The target was a bifunctional adenosylcobinamide kinase/adenosylcobinamide-phosphate guanylyltransferase from Bacillaceae, an enzyme of vitamin B12 biosynthesis.

Target sequence: MMIFVSGGVRSGKSSFAEQVVEGLADDSEQVHYIATSKAVDAEMIERISRHKQDRIALNRDWILWEQPYDIKKLISNFSSSNLILIDCLTILVANELFREGYNWTSEEYGKKLIQQLLSTFYMLNEKCKHIVIVSNELFSSGVASDKGSYMYMYVLGNLHQAIVQACDEAYFVQFGIPQLMKSKNEMRELR

The starting design was a 65-residue minibinder: SKRERLLAAAKSAVSRAPKGNADEAIEEVRRAIDESADDDDTDDDRRFYKGLFPAFKGELALRTN

In silico complex, binder last:
């Protein structure tokens, strides 16, 4: 399944996405955590440490990938028994769009980036057991004042539209409380 | 400002959209952009419209699906 999790800053969306992955994984199935931040901070280290503990207790393997961009490079490492958590699309788009040597003001580049990222997500969904994509709500930052912000909104907005259309489940998380926004299947019980 | 007004209109349209029906919200925001567009708009204003509409539709899709 493809699962989309959106929410504001500090909404609890990452913690909820981890719970979704834990609920979907069988005891021995491997989870791949794709961290798109350019620097791993103390909060992320703590989350990964908790998952290593859970792996020992549940005999499940959690693998961290520090991949700020080019997540397509990771696909060859995955199999049909793997679960993928991408945390997060918001940072991934910023990293991809503002790569050194790329023209972020180009509409052609923006459209190409959308296509490449969607192709990657569709490939992951076909190759892996489940993929969970964490993103952020698009209006939380207010009015953008520079050219980069408009291209960022364009790319991320089109990605959200396509991912919500393609996904099996979509959630919005606010104040630590998940709300189911889309389901193609009968509603699953959440732990 | 014009940009702040359009952003507020987009946020309002998303919050009011009924589940399973995005059409009225899409037309409302499209009309608001068209009515705000001006021959005097800068290239940055035009880029703002191009970013706002997809972002609005992204949030709308989540709400109305």
């Amino acid at each position: 399944m493809m699962i989309f999790v959106s929410g504001g800053v500090r909404s609890g969306k990452s913690s909820f996405a981890e719970q979704v992955v834990e609920g979907l994984a069988d005891d021995s199935e491997q989870v791949h955590y794709i961290a798109t931040s350019k620097a791993v901070d103390a909060e992320m280290i703590e989350r990964i440490s908790r998952h290593k503990q859970d792996r020992i207790a549940l005999n499940r393997d959690w693998i961290l990938w520090e991949q700020p961009y080019d997540i397509k490079k990771l696909i060859s490492n995955f199999s049909s028994s793997n679960l993928i958590l991408i945390d997060c699309l918001t940072i991934l788009v910023a990293n991809e769009l503002f790569r050194e040597g790329y023209n972020w003001t180009s509409e052609e580049y923006g459209k190409k980036l959308i296509q490449q990222l969607l192709s990657t997500f569709y490939m992951l969904n076909e190759k892996c057991k489940h993929i969970v994509i964490v993103s952020n709500e698009l209006f939380s930052s207010g009015v953008a004042s520079d050219k980069g912000s408009y291209m960022y909104m364009y790319v991320l907005g089109n990605l959200h539209q396509a991912i919500v259309q393609a996904c099996d489940e979509a959630y919005f998380v606010q104040f630590g409380i998940p709300q189911l926004m889309k389901s193609k299947n009968e509603m699953r019980e959440l732990r | 400002s014009k940009r702040e007004r359009l952003l507020a209109a987009a946020k309002s349209a998303v919050s009011r959209a009924p589940k399973g029906n995005a059409d009225e919200a899409i037309e409302e925001v499209r009309r608001a952009i068209d009515e705000s567009a001006d021959d005097d708009d800068t290239d940055d204003d035009r880029r703002f419209y191009k970013g706002l509409f997809p972002a609005f539709k992204g949030e709308l899709a989540l709400r109305t699906n």

The site spanned a target loop around F139, a helix running through Y150, Y154 and V164, and neighboring strands bearing F172 and M181. The binder faced it with helices 1 and 3. All structures and binding changes here were computed, and none was measured.

## Variant 1: F48L, E59Q, A61S

In the presence of F48L, E59Q and A61S, predicted binding appeared greatly diminished. In the parent sequence, binder F48 had grazed target V143 and Y150, E59 had hydrogen-bonded to the L138 backbone, and A61 had rested on V164. The variant could not be placed reliably, leaving the cause unclear.

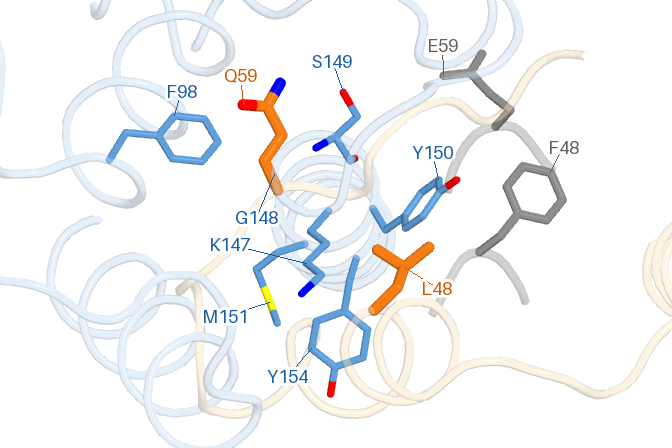
E59Q and F48L, overlaid on the parent's pose, with target residues including Y150 and Y154 (old side chains gray, new orange, target blue). Here and below, any dashes link polar atoms that lie close in one sampled model; some don't hold up in repeat predictions, and the text doesn't count them.

## Variant 2: P54T, R63M, N65Q

Together, P54T, R63M and N65Q were predicted to enhance affinity. Binder T54 kept proline's contacts with target Y154, G157 and Q161 and added N158. R63 had only brushed target M181, whereas M63 lay against both M181 and F172, and Q65 also reached M181. Methionine plausibly suited that nonpolar surface better than charged arginine, though no substitution was tested alone. This became the parent sequence.

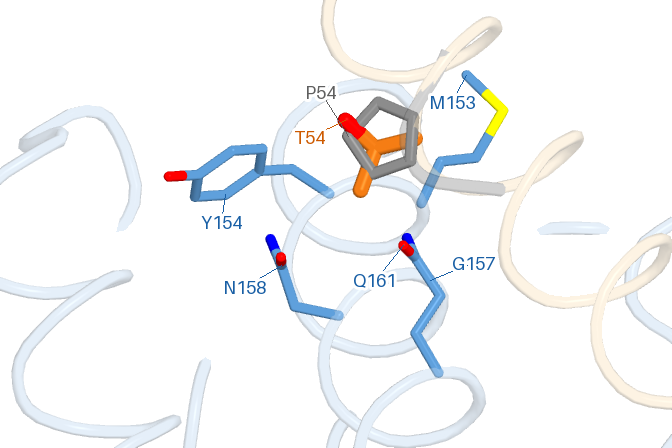
P54T beside target Y154, G157, N158 and Q161.

## Variant 3: A25L, F48W, K50E

The A25L, F48W, K50E variant bound better in the prediction. Binder W48 retained the contact with target M153, reached D146 and hydrogen-bonded to the S145 backbone, a bond phenylalanine's ring cannot make. Binder R3 also gained a hydrogen bond to the D146 backbone.

E50 gave up a salt bridge with target E107, leaving like charges close, and shifted from Y154 to Y150. Position 25 made no lasting target contact before or after. The new loop contacts may have outweighed the lost bridge, and all three substitutions joined the parent sequence.

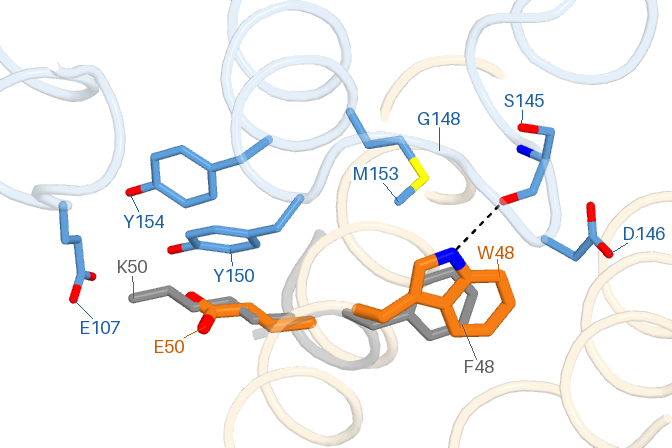
F48W and K50E with target E107, S145, D146, Y150 and M153.

## Variant 4: K57S, E59W, L62I

Grafting K57S, E59W and L62I onto the parent sequence sharply loosened its predicted grip. Binder S57 nearly lost target Q161, and W59 hydrogen-bonded to E137 instead of the L138 backbone. I62 stayed against target F4, V164 and M181 but exchanged F172 for A170, suggesting that shape mattered in this hydrophobic pocket. The parent was kept.

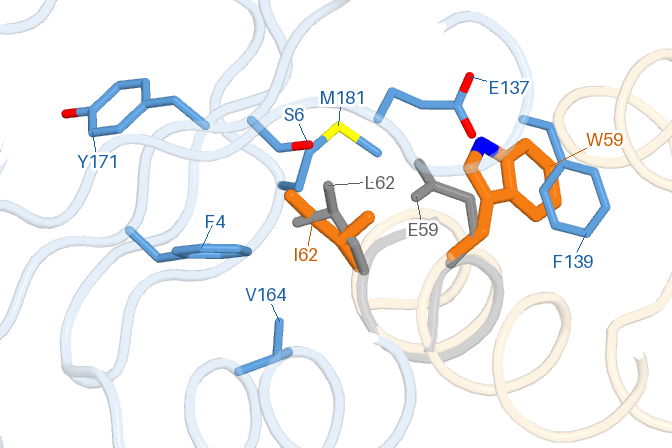
L62I and E59W near target F4, E137, F139, V164 and M181.

## Variant 5: A10K, R47K, L62Y

With A10K, R47K and L62Y, modelled binding fell steeply. Binder A10 had touched target F139, and R47 had touched Y150. No trustworthy complex emerged, but lysine beside F139 or bulky tyrosine in leucine's pocket could have fitted poorly.

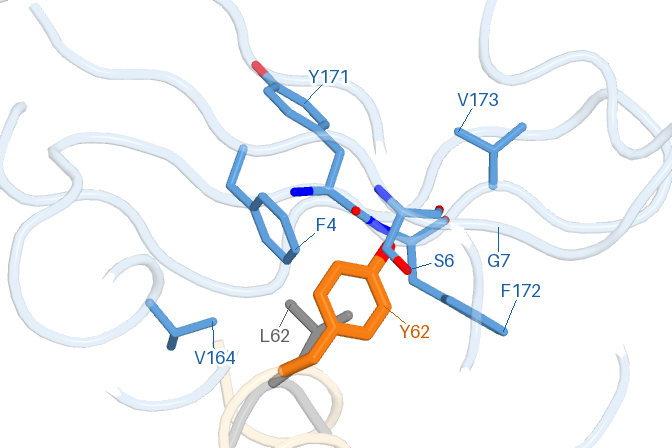
L62Y, overlaid on the parent's pose, near target F4, V164 and F172.

## Variant 6: R47W, W48M, L52I

The combination of R47W, W48M and L52I reduced predicted affinity. Binder W47 left target Y150 for E107, M151 and Y154, while I52 moved from F139 to M153. M48 lay against Y150, without tryptophan's hydrogen bond to S145. Broader contact with the target helix apparently did not repay the changes at the loop.

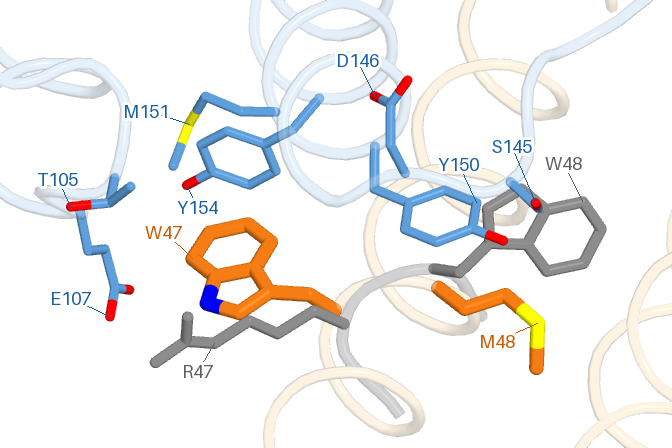
W48M and R47W with target E107, S145, Y150, M151 and Y154.

## Variant 7: R47N, F56M, L62T

The R47N, F56M, L62T variant was predicted to bind far worse. Binder N47 and M56 kept their respective target partners, Y150 and F139. T62 held F4 and reached H160 but lost V164, F172 and M181, so a small, polar side chain probably underfilled the pocket.

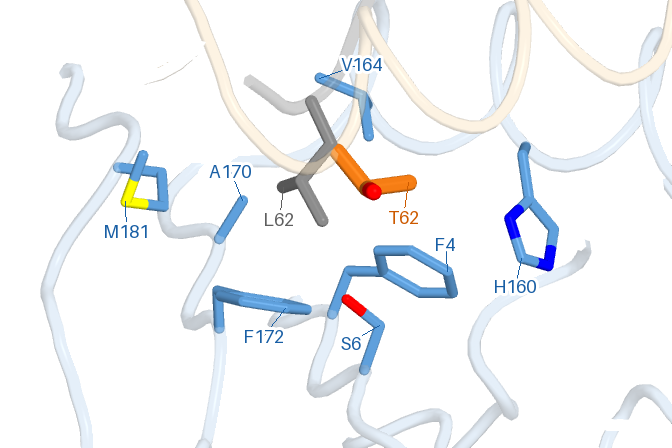
L62T among target F4, H160, V164, F172 and M181.

## Variant 8: E50S, K57M, L62K

Introducing E50S, K57M and L62K greatly weakened the computed hold on the target. Binder E50 had leaned on target Y150, and K57 on Q161. Their replacements could not be confidently positioned, although burying a charge at position 62 was a plausible penalty.

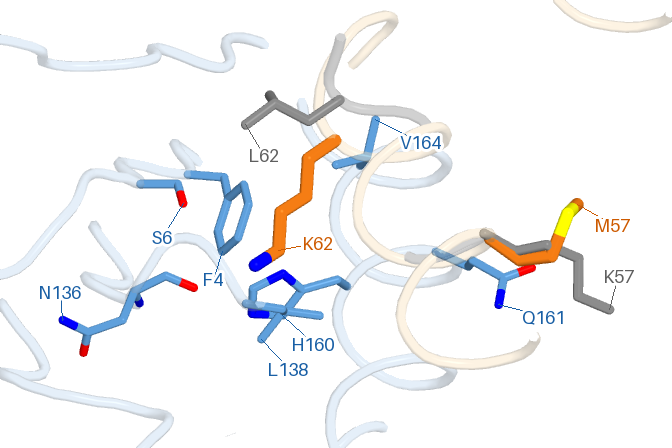
L62K and K57M, overlaid on the parent's pose, near target F4, Q161 and V164.

## Variant 9: R3L, K11W, E50D

In the presence of R3L, K11W and E50D, predicted binding appeared diminished. Binder W11 extended beyond target F139 to E137 and S140. However, L3 touched K147 in place of arginine's hydrogen bond to D146, and the shorter D50 lost Y150. A new salt bridge from binder D45 to target K147 evidently did not compensate.

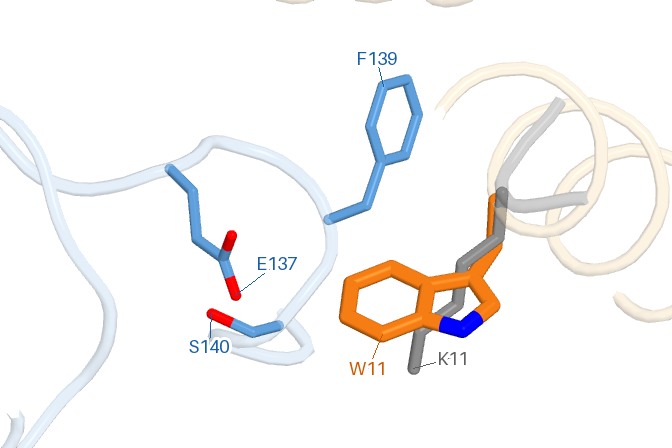
K11W beside target E137, F139 and S140.

## Variant 10: A10M, R47V, W48L

As a set, A10M, R47V and W48L were strongly affinity-reducing in the prediction. Binder M10 and V47 still met target F139 and Y150, respectively. L48 touched S145 but lost the hydrogen bond and the reach to D146 and M153, suggesting that leucine was too small to link loop and helix.

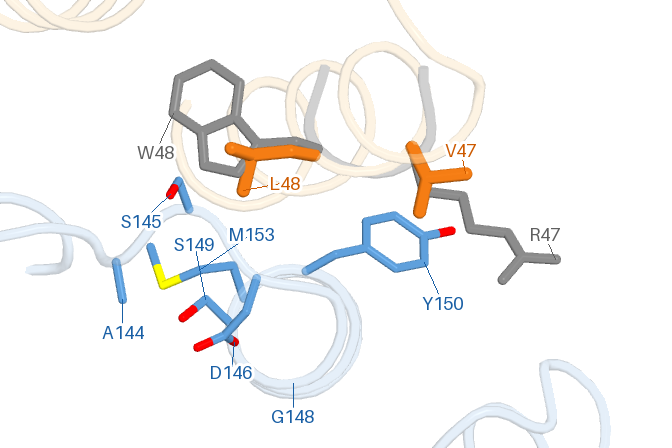
W48L and R47V with target S145, D146, Y150 and M153.

## Variant 11: L7Q, T54Y, Q65F

The L7Q, T54Y, Q65F variant bound much worse as modelled. Binder L7 had nestled against target F139 and A144 through D146, whereas polar Q7 only skimmed F139. Y54 left G157 and N158 for Y150, keeping Y154, perhaps because its ring could not sit close to the helix. F65 lost target M181.

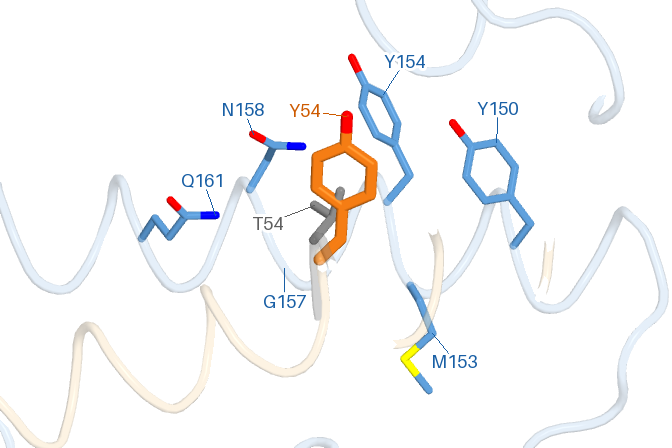
T54Y near target Y150, Y154, G157 and N158.

## Variant 12: R3N, T54S, Q65S

Adding R3N, T54S and Q65S loosened the predicted grip. Binder S54 gained hydrogen bonds to target Y154, N158 and Q161 but lost G157, and S65 bonded to the M181 backbone but lost V164. N3 no longer bonded to D146. Extra hydrogen bonds thus did not guarantee improvement, possibly because smaller side chains covered less surface.

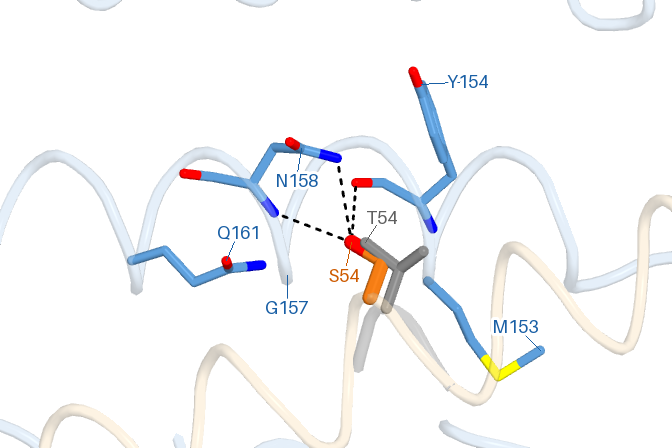
T54S beside target Y154, G157, N158 and Q161.

## Variant 13: L7M, L52M, F56Y

With L7M, L52M and F56Y, binding was predicted to decline. Binder M7 kept target F139 and A144 but released S145 and D146. M52 moved from F139 to M153, while Y56 stayed on F139. Even these conservative substitutions seemed to ease the binder off the loop.

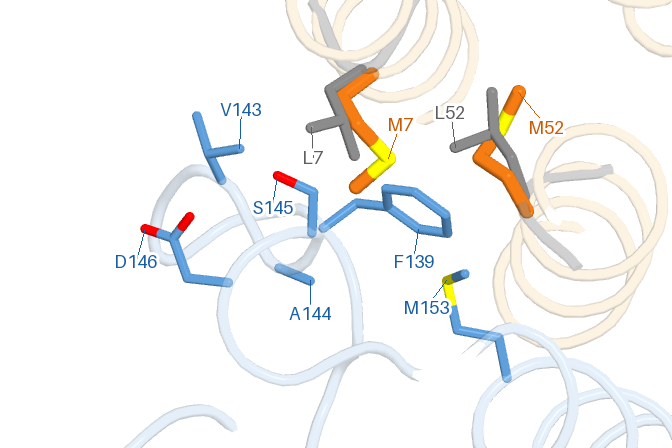
L7M and L52M with target F139, A144, D146 and M153.

## Variant 14: L7R, L52F, L62R

The trio L7R, L52F and L62R caused a large drop in predicted affinity. Binder L7 and L52 had both touched target F139, and L62 had filled the pocket by V164. No dependable binding arrangement emerged, but charged arginines probably suited these largely nonpolar surroundings poorly.

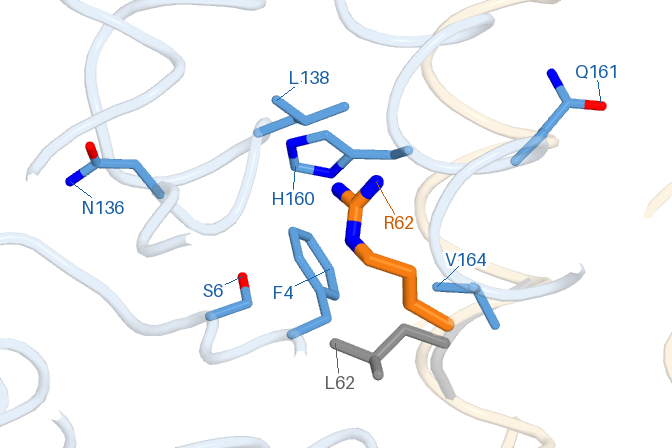
L62R, overlaid on the parent's pose, near target F4, L138 and V164.

## Variant 15: R47Y, L52I, A61S

The R47Y, L52I, A61S variant was expected to bind far less well. Binder Y47 scarcely reached target Y150, I52 again traded F139 for M153, and the more polar S61 kept Q161 but lost V164. These modest shifts did not clearly explain so large a fall.

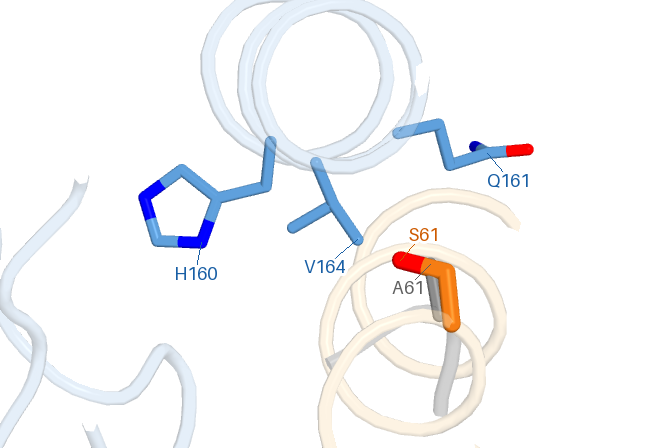
A61S beside target H160, Q161 and V164.

## Variant 16: K11M, W48Q, E50V

Placing K11M, W48Q and E50V on the parent sequence weakened its modelled grip. Binder M11 stayed on target F139, and V50 moved from Y150 to Y154. Q48 met Y150 instead of S145, D146 and M153. Removing the like-charge pairing with target E107 apparently could not offset the other changes.

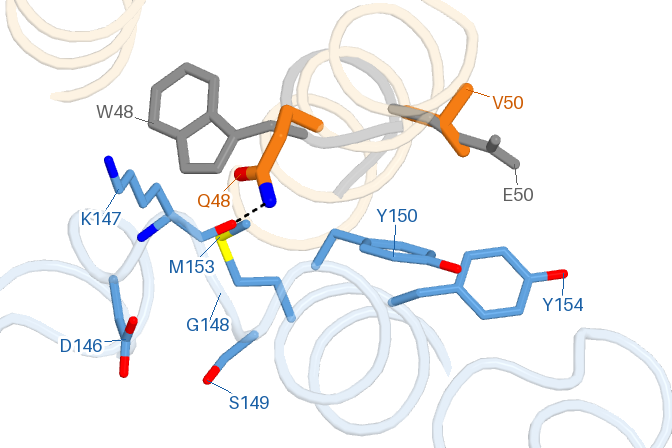
W48Q and E50V with target D146, Y150, M153 and Y154.

## Variant 17: L52A, A55G, E59R

In the presence of L52A, A55G and E59R, predicted binding appeared much weaker. Binder R59 formed a salt bridge with target E137 but lost F139 and the L138 backbone hydrogen bond. A52 left F139 for M153, and G55 only grazed F139. Stripping contacts from that ring likely cost more than charge pairing returned, and glycine may also have destabilized helix 3.

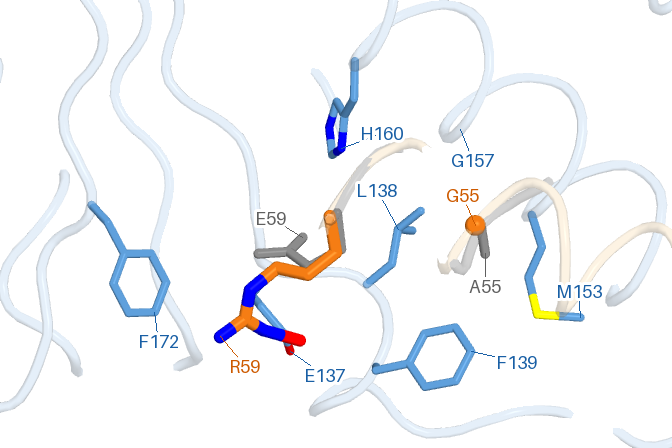
E59R and A55G near target E137, L138, F139 and F172.

## What the target wanted

The best design was variant 3, which carried A25L, F48W, K50E, P54T, R63M and N65Q and was predicted to bind far better than the start.

Final sequence: SKRERLLAAAKSAVSRAPKGNADELIEEVRRAIDESADDDDTDDDRRWYEGLFTAFKGELALMTQ

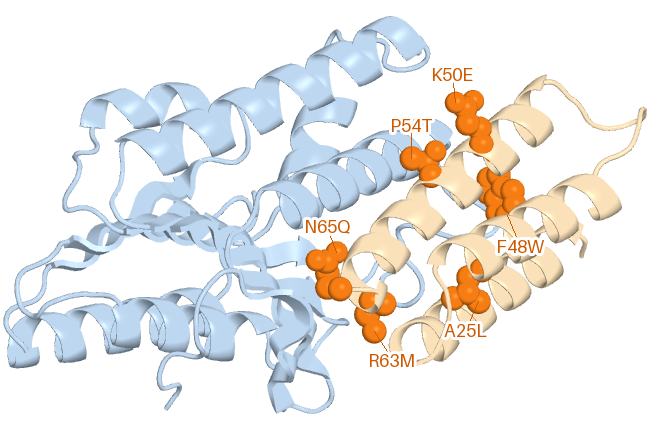
The final complex, with the target pale blue, the binder pale orange and side chains differing from the start as orange spheres.

Because substitutions came in groups, preferences at single positions remained inferences. The predictions favored surrounding target F139 with mostly nonpolar binder side chains, notably L7, A10, V14, L52, A55 and F56. They favored tryptophan at binder position 48, linking target S145 and D146 to M153, with R3 hydrogen-bonded to the D146 backbone.

Along the target helix, the predictions favored binder R47 against Y150, compact T54 against G157 and A61 against V164. Binder L62 filled the pocket of target F4, V164, F172 and M181, with M63 and Q65 alongside. Every variant that replaced L62 fared far worse, as did every one that replaced E59, whose hydrogen bond to the L138 backbone may have outweighed its nearness to E137.

The predictions argued against polar, charged or reshaped side chains at position 62, smaller ones at 48, and giving up close nonpolar contact for an extra salt bridge or hydrogen bond.